Mutating a minibinder against IcaR

The starting design is a 92-residue minibinder that lays two helices against a mostly helical face of Staphylococcus IcaR, a repressor of the biofilm operon icaADBC. All structures and binding effects here are computed, and none has been measured.

Target sequence: MTLGVKQQIIENAISLFSENGYEGTTLNQIASSVDIKKASLYYHYANKEEIYRSCVNTCINYFINFIEESHNHSVYSVQSLHKFLFDFIFNIDEKYIRLYLQLSYAPYQFKDEFLEQIKNIHLILDAKIAKYYNNIDFDVNKEEFTTIILMFLESWYLKCCFIHRYGVLEKFKPSFENELSSLFKAIHTVP

Starting binder sequence: MKKKKKKKKKKRRKERELKRLKKYAERLLKRIYAYAEKQLKEIDDDDDDDDDDDEEKKEKKERKRERIEAIVRFLLSLMKSAYKDIMELKDQ

Modelled complex:
Amino acid sequence: MTLGVKQQIIENAISLFSENGYEGTTLNQIASSVDIKKASLYYHYANKEEIYRSCVNTCINYFINFIEESHNHSVYSVQSLHKFLFDFIFNIDEKYIRLYLQLSYAPYQFKDEFLEQIKNIHLILDAKIAKYYNNIDFDVNKEEFTTIILMFLESWYLKCCFIHRYGVLEKFKPSFENELSSLFKAIHTVP
Amino acid sequence: MKKKKKKKKKKRRKERELKRLKKYAERLLKRIYAYAEKQLKEIDDDDDDDDDDDEEKKEKKERKRERIEAIVRFLLSLMKSAYKDIMELKDQ
């Protein structure tokens, strides 16, 4: 059964790395998670670093695809911005959020590589947010708008891992709505 | 005995996770203050090189300063709310 094993290794390794970090994850743990021997793992990947790079690449591509595909054909409005922010927080698998938050703490040998990938995500996200800014009349300038939105997202990402772990996602959706409503009032477009 | 050892291991793991998240939150907080410092410095730098007889210009700069401060206050309240939520979940 070799079809899909390589992808299965990556998906399970993402879960392990996101929970335990690079140093806290072993090849034995990864092999056990897909019910194969450690020796069989080497048929697919040369070492733990190669697996980790593949996991990070998968995570980065997941975020890029989510950002680029979200509302691709939608009108850029306050309502569609609301939906984009909601989906970016509540409709992304927590293991990707958790792994993303750890990239800035990755071991030194990955530091420059992962910093470049994080910059790429930020550029793509900034471009998406800027489309909303260019089509909606906000009371703040573009730099203020993008800073506020990015920091709002990061504050929610900080607690998303705990919300998902305890299975209380629905409980926190009203709090999200209230905070986002307050944000829009602070930068508001209504005359 | 085994139950106590397992409970102690789980408690140490949760404490390490919380410390890691607090460190991430501290970096995000530093970014908020760096944003504020940059924006306020840019307002002050414009003051030095510009027309100095404008009451209207002074009011514009004060309104911009007040808006930046309101934005920072809002962002800090989000961090405070996130911290409160995390601590309440950990206590359950």

The binder's first helix runs from the target's Glu19 and Arg165, past Tyr105, to Glu143. Its second helix returns across the target's Ile148, Phe152 and Phe162. Hydrophobic contacts mingle with salt bridges along both. Each design below makes one mutation in the template, the best binder so far.

1. With asparagine in place of Ala82, is predicted binding increased, decreased or unchanged? Result: Increased. In the second helix, alanine only grazes the target's Ser155, Leu158 and Lys159. Asparagine hydrogen-bonds to the Ser155 backbone and to Lys159, and also rests against that lysine. Its amide seems to satisfy polar groups that a methyl cannot, although the binder's Ser81 loses a hydrogen bond to target Glu179. This design becomes the template.

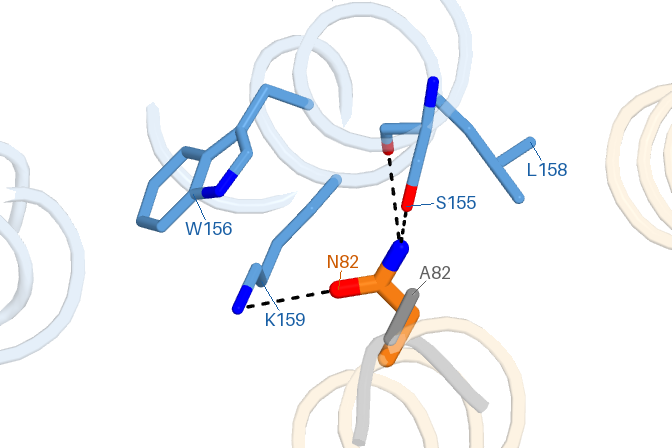
Asparagine in place of Ala82 near target Ser155, Leu158 and Lys159, with the old side chain gray, the new one orange and target residues blue. Throughout, dashed lines are the polar contacts of just the one model drawn; the description keeps to bonds found in a majority of the models.

2. Is tyrosine in place of Phe74 worth having? Result: Probably not; binding is predicted to fall. This second-helix phenylalanine lies against the target's Phe152, Glu179, Ser182 and Leu183. Tyrosine keeps the last two and hydrogen-bonds to the Glu179 backbone, but leaves Phe152, while the binder's Tyr35 and Gln39 lose contacts elsewhere. The longer, more polar side chain may disturb how the helices sit.

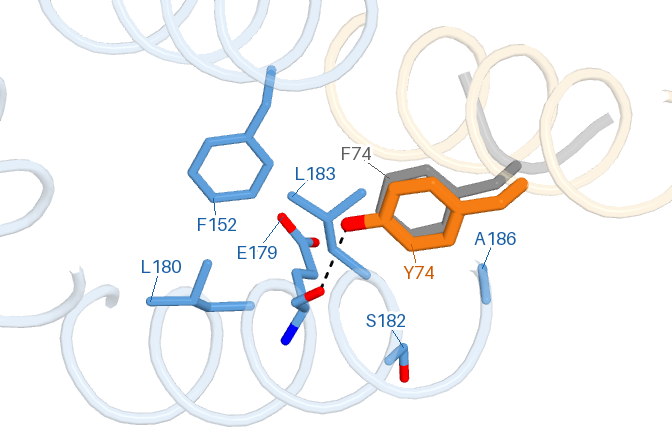
Tyrosine in place of Phe74, with target Phe152, Glu179, Ser182 and Leu183.

3. Is the design with lysine in place of Arg20 expected to bind more or less avidly than the template? Result: Less avidly. Neither side chain holds a steady target contact from this first-helix position, and both are positive. The binder's Tyr35 slips away from target Met151, but the local contacts do not explain the decline.

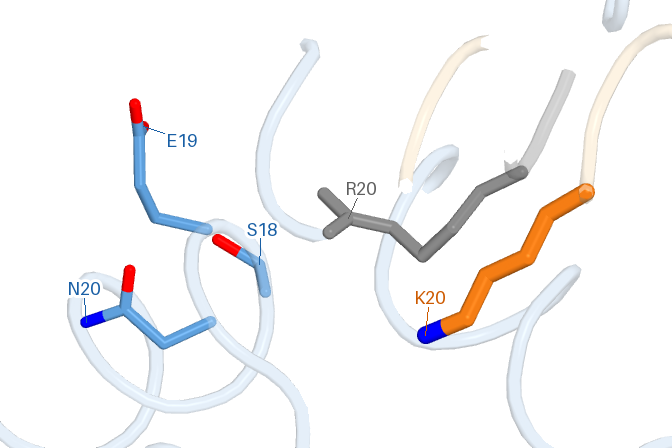
Lysine in place of the binder's Arg20, with target Ser18, Glu19 and Asn20.

4. Does serine in place of Arg27 increase predicted binding, decrease it or leave it unchanged? Result: It decreases it. Arginine reaches from the first helix to hydrogen-bond with Ser104 in a target loop. Serine finds no lasting partner, presumably because it is too short to span the gap.

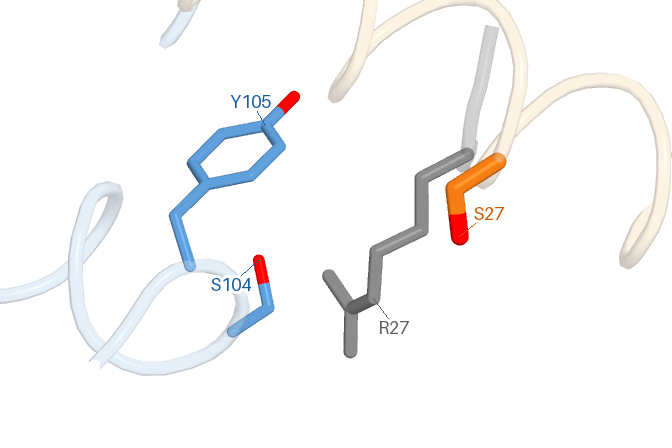
Serine in place of Arg27, with target Ser104 and Tyr105.

5. Would glutamate in place of Asn82 be worthwhile? Result: Probably not; weaker binding is predicted. The variant has no reliable modelled pose, so its contacts are unknown. Asparagine hydrogen-bonds to the target's Lys159 and Ser155 backbone. Glutamate might seem a natural partner for lysine, but it is longer and cannot donate a hydrogen bond to a backbone carbonyl, which may matter more.

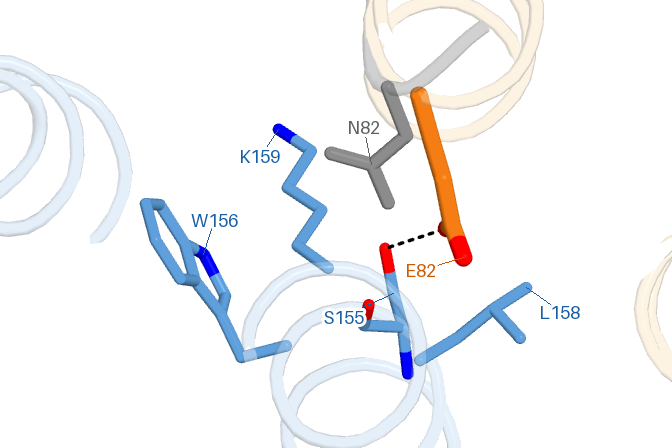
Glutamate in place of Asn82, with target Ser155, Leu158 and Lys159.

6. With glutamine in place of Arg13, should the binder hold the target more or less avidly? Result: About equally avidly, by prediction. Early in the first helix, arginine forms a salt bridge with target Glu19 and a hydrogen bond with target Asn20. Glutamine bonds to the Glu19 backbone instead, and the binder's Lys38 loses its salt bridge to target Glu143. Charge seems dispensable at this edge. The template keeps Arg13.

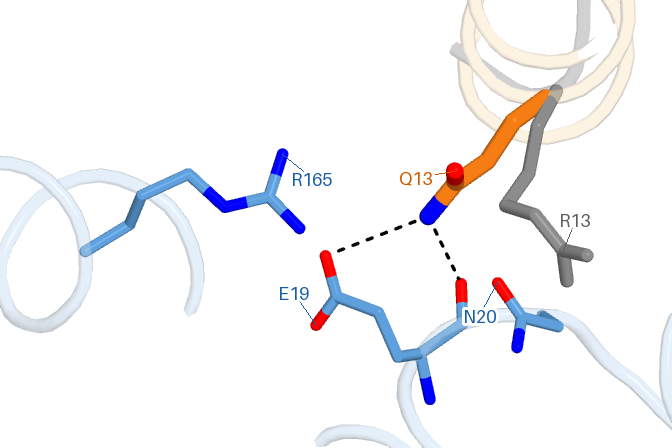
Glutamine in place of Arg13 near target Glu19, Asn20 and Arg165, with the old binder laid onto the new pose.

7. With leucine in place of Phe74, does computed binding rise, fall or stay level? Result: It rises. Leucine retains the contacts with the target's Ser182 and Leu183 and gives up those with Phe152 and Glu179, so added contact cannot explain the gain. Together with the tyrosine result, this suggests that a compact hydrophobic side chain fits better than a ring. Leu74 joins Asn82 in the template.

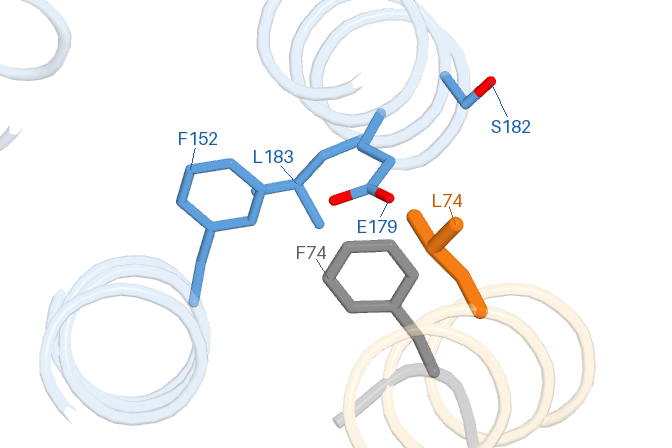
Leucine in place of Phe74, with target Phe152, Glu179, Ser182 and Leu183.

8. Is alanine in place of Arg67 a useful mutation? Result: Probably not; binding is expected to drop. From the second helix, arginine hydrogen-bonds to the backbone of target Asp139 and lies against Val140 and Ala186. Alanine keeps none of this, and a new contact between binder Leu21 and target Phe162 apparently does not compensate. Arginine's reach and polar tip both seem useful here.

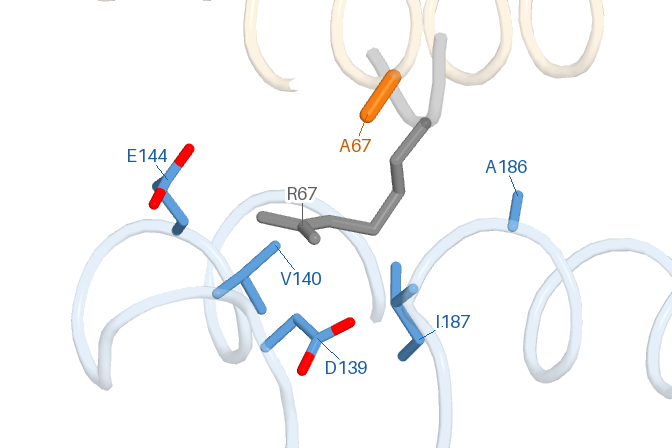
Alanine in place of Arg67, with target Asp139, Val140 and Ala186.

9. Does threonine in place of Gln39 make the modelled binder more or less avid? Result: Less avid. Glutamine, in the first helix, rests against target Glu144, which the shorter threonine scarcely reaches. The binder's Tyr35, a turn away, also loses its hold on Glu144, and its Arg20 leaves target Tyr105. Glutamine may help support the packing around that glutamate.

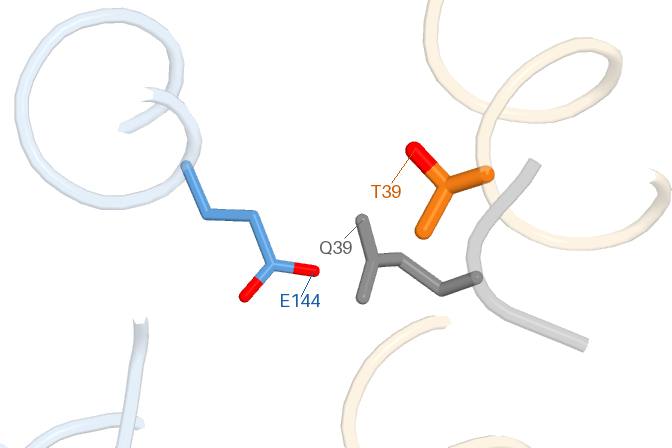
Threonine in place of Gln39, with target Glu144.

10. Is predicted binding increased, decreased or unchanged by valine in place of Tyr35? Result: Greatly decreased. This first-helix tyrosine spreads over the target's Glu144, Ile148 and Met151 and hydrogen-bonds to Glu144. The valine design yields no trustworthy pose, so any explanation is tentative. A short, branched side chain probably cannot cover the same surface, and valine is also less comfortable in a helix.

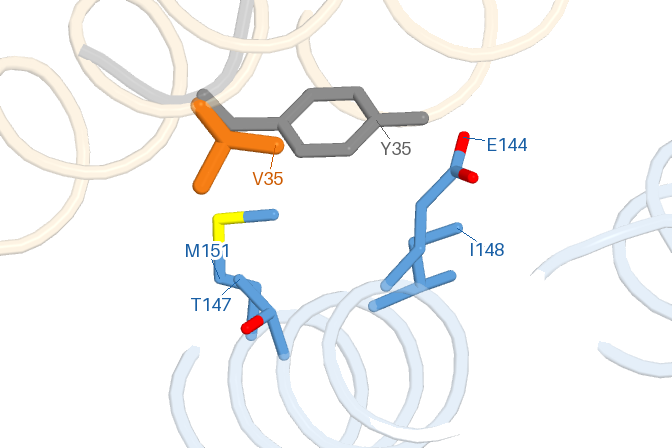
Valine in place of Tyr35 near target Glu144, Ile148 and Met151, with the variant laid onto the earlier design's pose.

11. Is leucine in place of Ile71 worth adopting? Result: Probably not; a loss of binding is predicted. Both isomers reach from the second helix to the target's hydrophobic Ile148, Ala186 and Ile187, and binder Leu21 even gains contact with target Phe162. The contacts leave the loss unexplained, though isoleucine's branching may match this patch more closely.

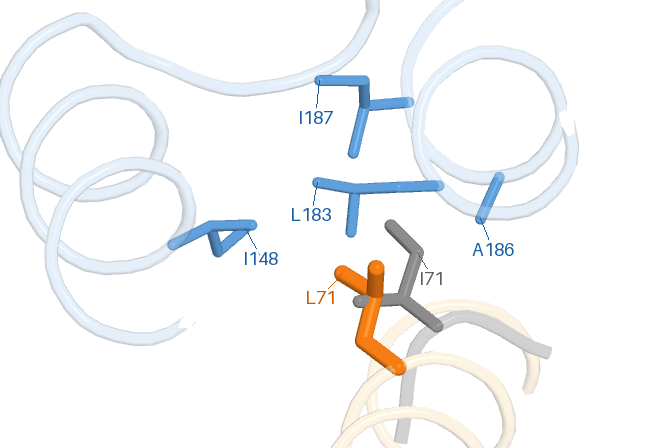
Leucine in place of Ile71, with target Ile148, Ala186 and Ile187.

12. Is the design with alanine in place of Ile86 predicted to bind more or less avidly? Result: Far more avidly. Late in the second helix, isoleucine touches the target's Leu158, Lys159 and Phe162; alanine keeps only the last two. Elsewhere, the binder's Tyr24 and Arg27 gain hydrogen bonds to the target's Glu154 backbone and Ser104, respectively, and the Leu78 backbone bonds to target Ser155. Binder Leu89 loses contact with target Tyr166. Removing bulk plausibly lets both helices settle closer. The template now carries Leu74, Asn82 and Ala86.

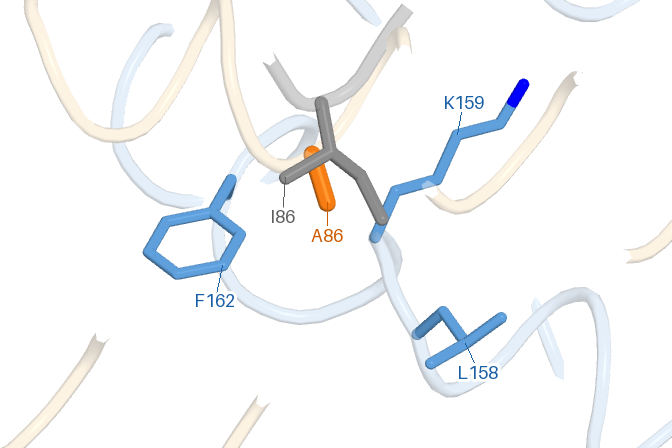
Alanine in place of Ile86, with target Leu158, Lys159 and Phe162.

13. With phenylalanine in place of Arg20, is computed binding higher, lower or unchanged? Result: Essentially unchanged. In this template, arginine lies against the target's Leu101 and Tyr105, with a backbone hydrogen bond to Tyr105. Phenylalanine keeps the packing without that bond, and binder Arg16 loses its bond to the target's Asn20 backbone. Given the earlier lysine result, a broad, flat group may matter more than charge. Arg20 stays.

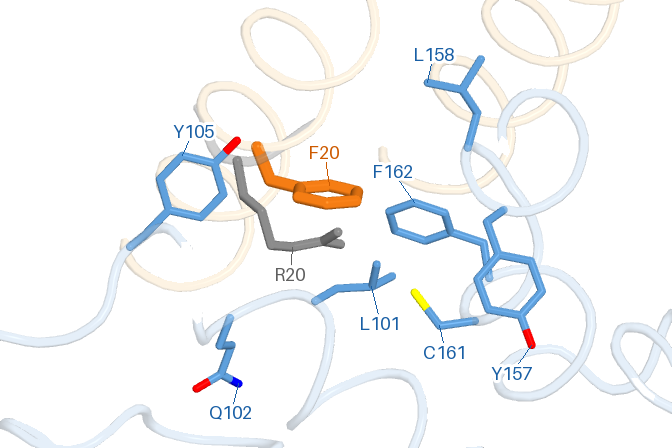
Phenylalanine in place of Arg20, with target Leu101, Tyr105 and their neighbours.

14. Is there anything to gain from arginine in place of Glu42? Result: Not for binding; little change is expected. Glutamate, late in the first helix, has no stable target partner. Arginine forms a salt bridge with target Glu143, while binder Arg27 loses its hydrogen bond to target Ser104. The effects may cancel, or a peripheral ion pair may simply be worth little in water. Glu42 remains.

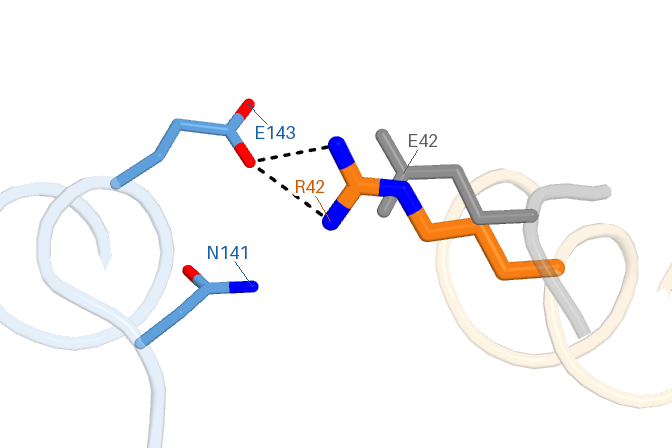
Arginine in place of Glu42, with target Asn141 and Glu143.

15. Should phenylalanine in place of Tyr35 bind more or less avidly than the template? Result: About as avidly, in the model. The hydrogen bond to target Glu144 disappears, but the ring still covers Glu144, Ile148 and Met151 and adds Thr147. Binder Arg67 gains a salt bridge to target Asp139, while binder Arg27 lets go of target Ser104. Set beside the valine result, this suggests that the ring matters much more than the hydroxyl. The template retains tyrosine.

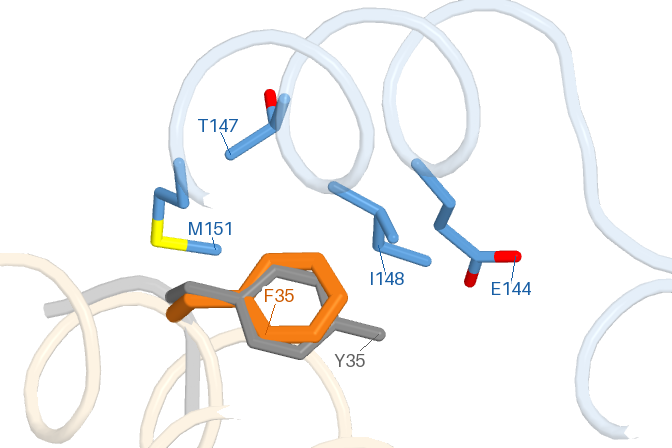
Phenylalanine in place of Tyr35, with target Glu144, Thr147, Ile148 and Met151.

16. Does tyrosine in place of Leu89 raise predicted binding, lower it or leave it alone? Result: It lowers it sharply. At the end of the second helix, leucine nestles against the target's Phe162 and Phe172. Tyrosine leaves Phe162, touches Ile163, Tyr166, Val168 and Phe172, and hydrogen-bonds to Lys171. Yet the backbones of binder Leu78 and Met79 lose their hydrogen bonds to target Ser155, and binder Ile71 leaves target Ala186. The larger ring may lever the helix out of position.

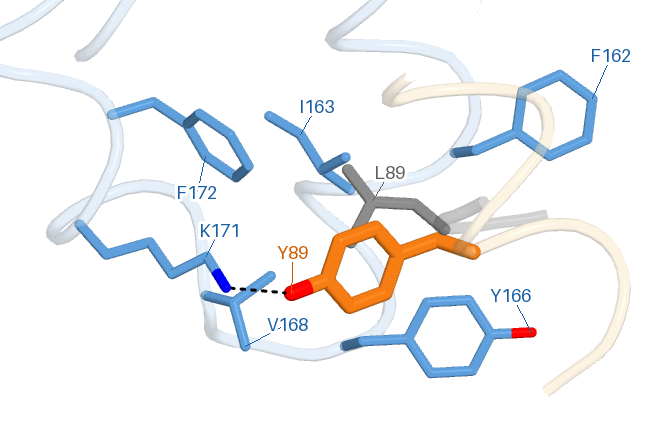
Tyrosine in place of Leu89, with target Phe162, Tyr166, Lys171 and Phe172.

17. Is aspartate in place of Glu17 worth the switch? Result: Not for binding; no real change is predicted. Glutamate, in the first helix, forms a salt bridge with target Arg165. The shorter aspartate loses it and rests against target Phe162 instead. Either that contact compensates or the bridge contributes little. Glu17 is kept.

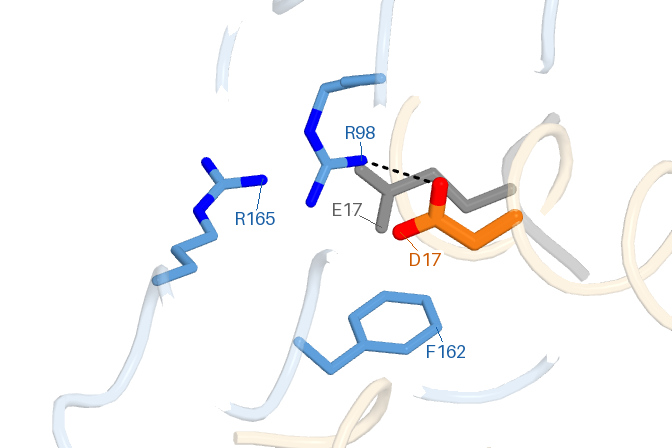
Aspartate in place of Glu17, with target Arg98, Phe162 and Arg165.

The best binder overall is design 12, which combines Leu74, Asn82 and Ala86. Its interface is modelled with confidence, and it is predicted to bind far better than the starting design.

Final binder sequence: MKKKKKKKKKKRRKERELKRLKKYAERLLKRIYAYAEKQLKEIDDDDDDDDDDDEEKKEKKERKRERIEAIVRLLLSLMKSNYKDAMELKDQ

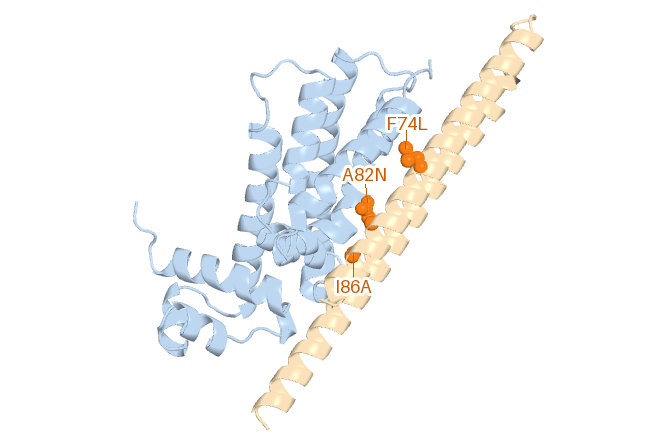
The final complex, with the target pale blue, the binder pale orange and the side chains that differ from the start as orange spheres.

On the binder's first helix, the predictions favor an aromatic ring at position 35, covering the target's Glu144, Ile148 and Met151, with glutamine nearby at 39. They also favor the long reach of Arg27 toward target Ser104, and arginine or phenylalanine at 20. Salt bridges from positions 13, 17 and 42 appear optional.

On the second helix, they favor Arg67 against the target's Asp139 loop, isoleucine at 71 on the Ile148 patch, and leucine at 74 against Ser182 and Leu183. Beside the target's Ser155, Lys159 and Phe162, they favor a short, neutral amide at 82, a small side chain at 86 and leucine at 89. They argue against shortening the side chains at 27, 35, 39 and 67, and against lysine at 20, leucine at 71, glutamate at 82, bulk at 86 and tyrosine at 74 or 89. Throughout, a fit that keeps both helices seated appears to matter more than extra contacts from any one side chain.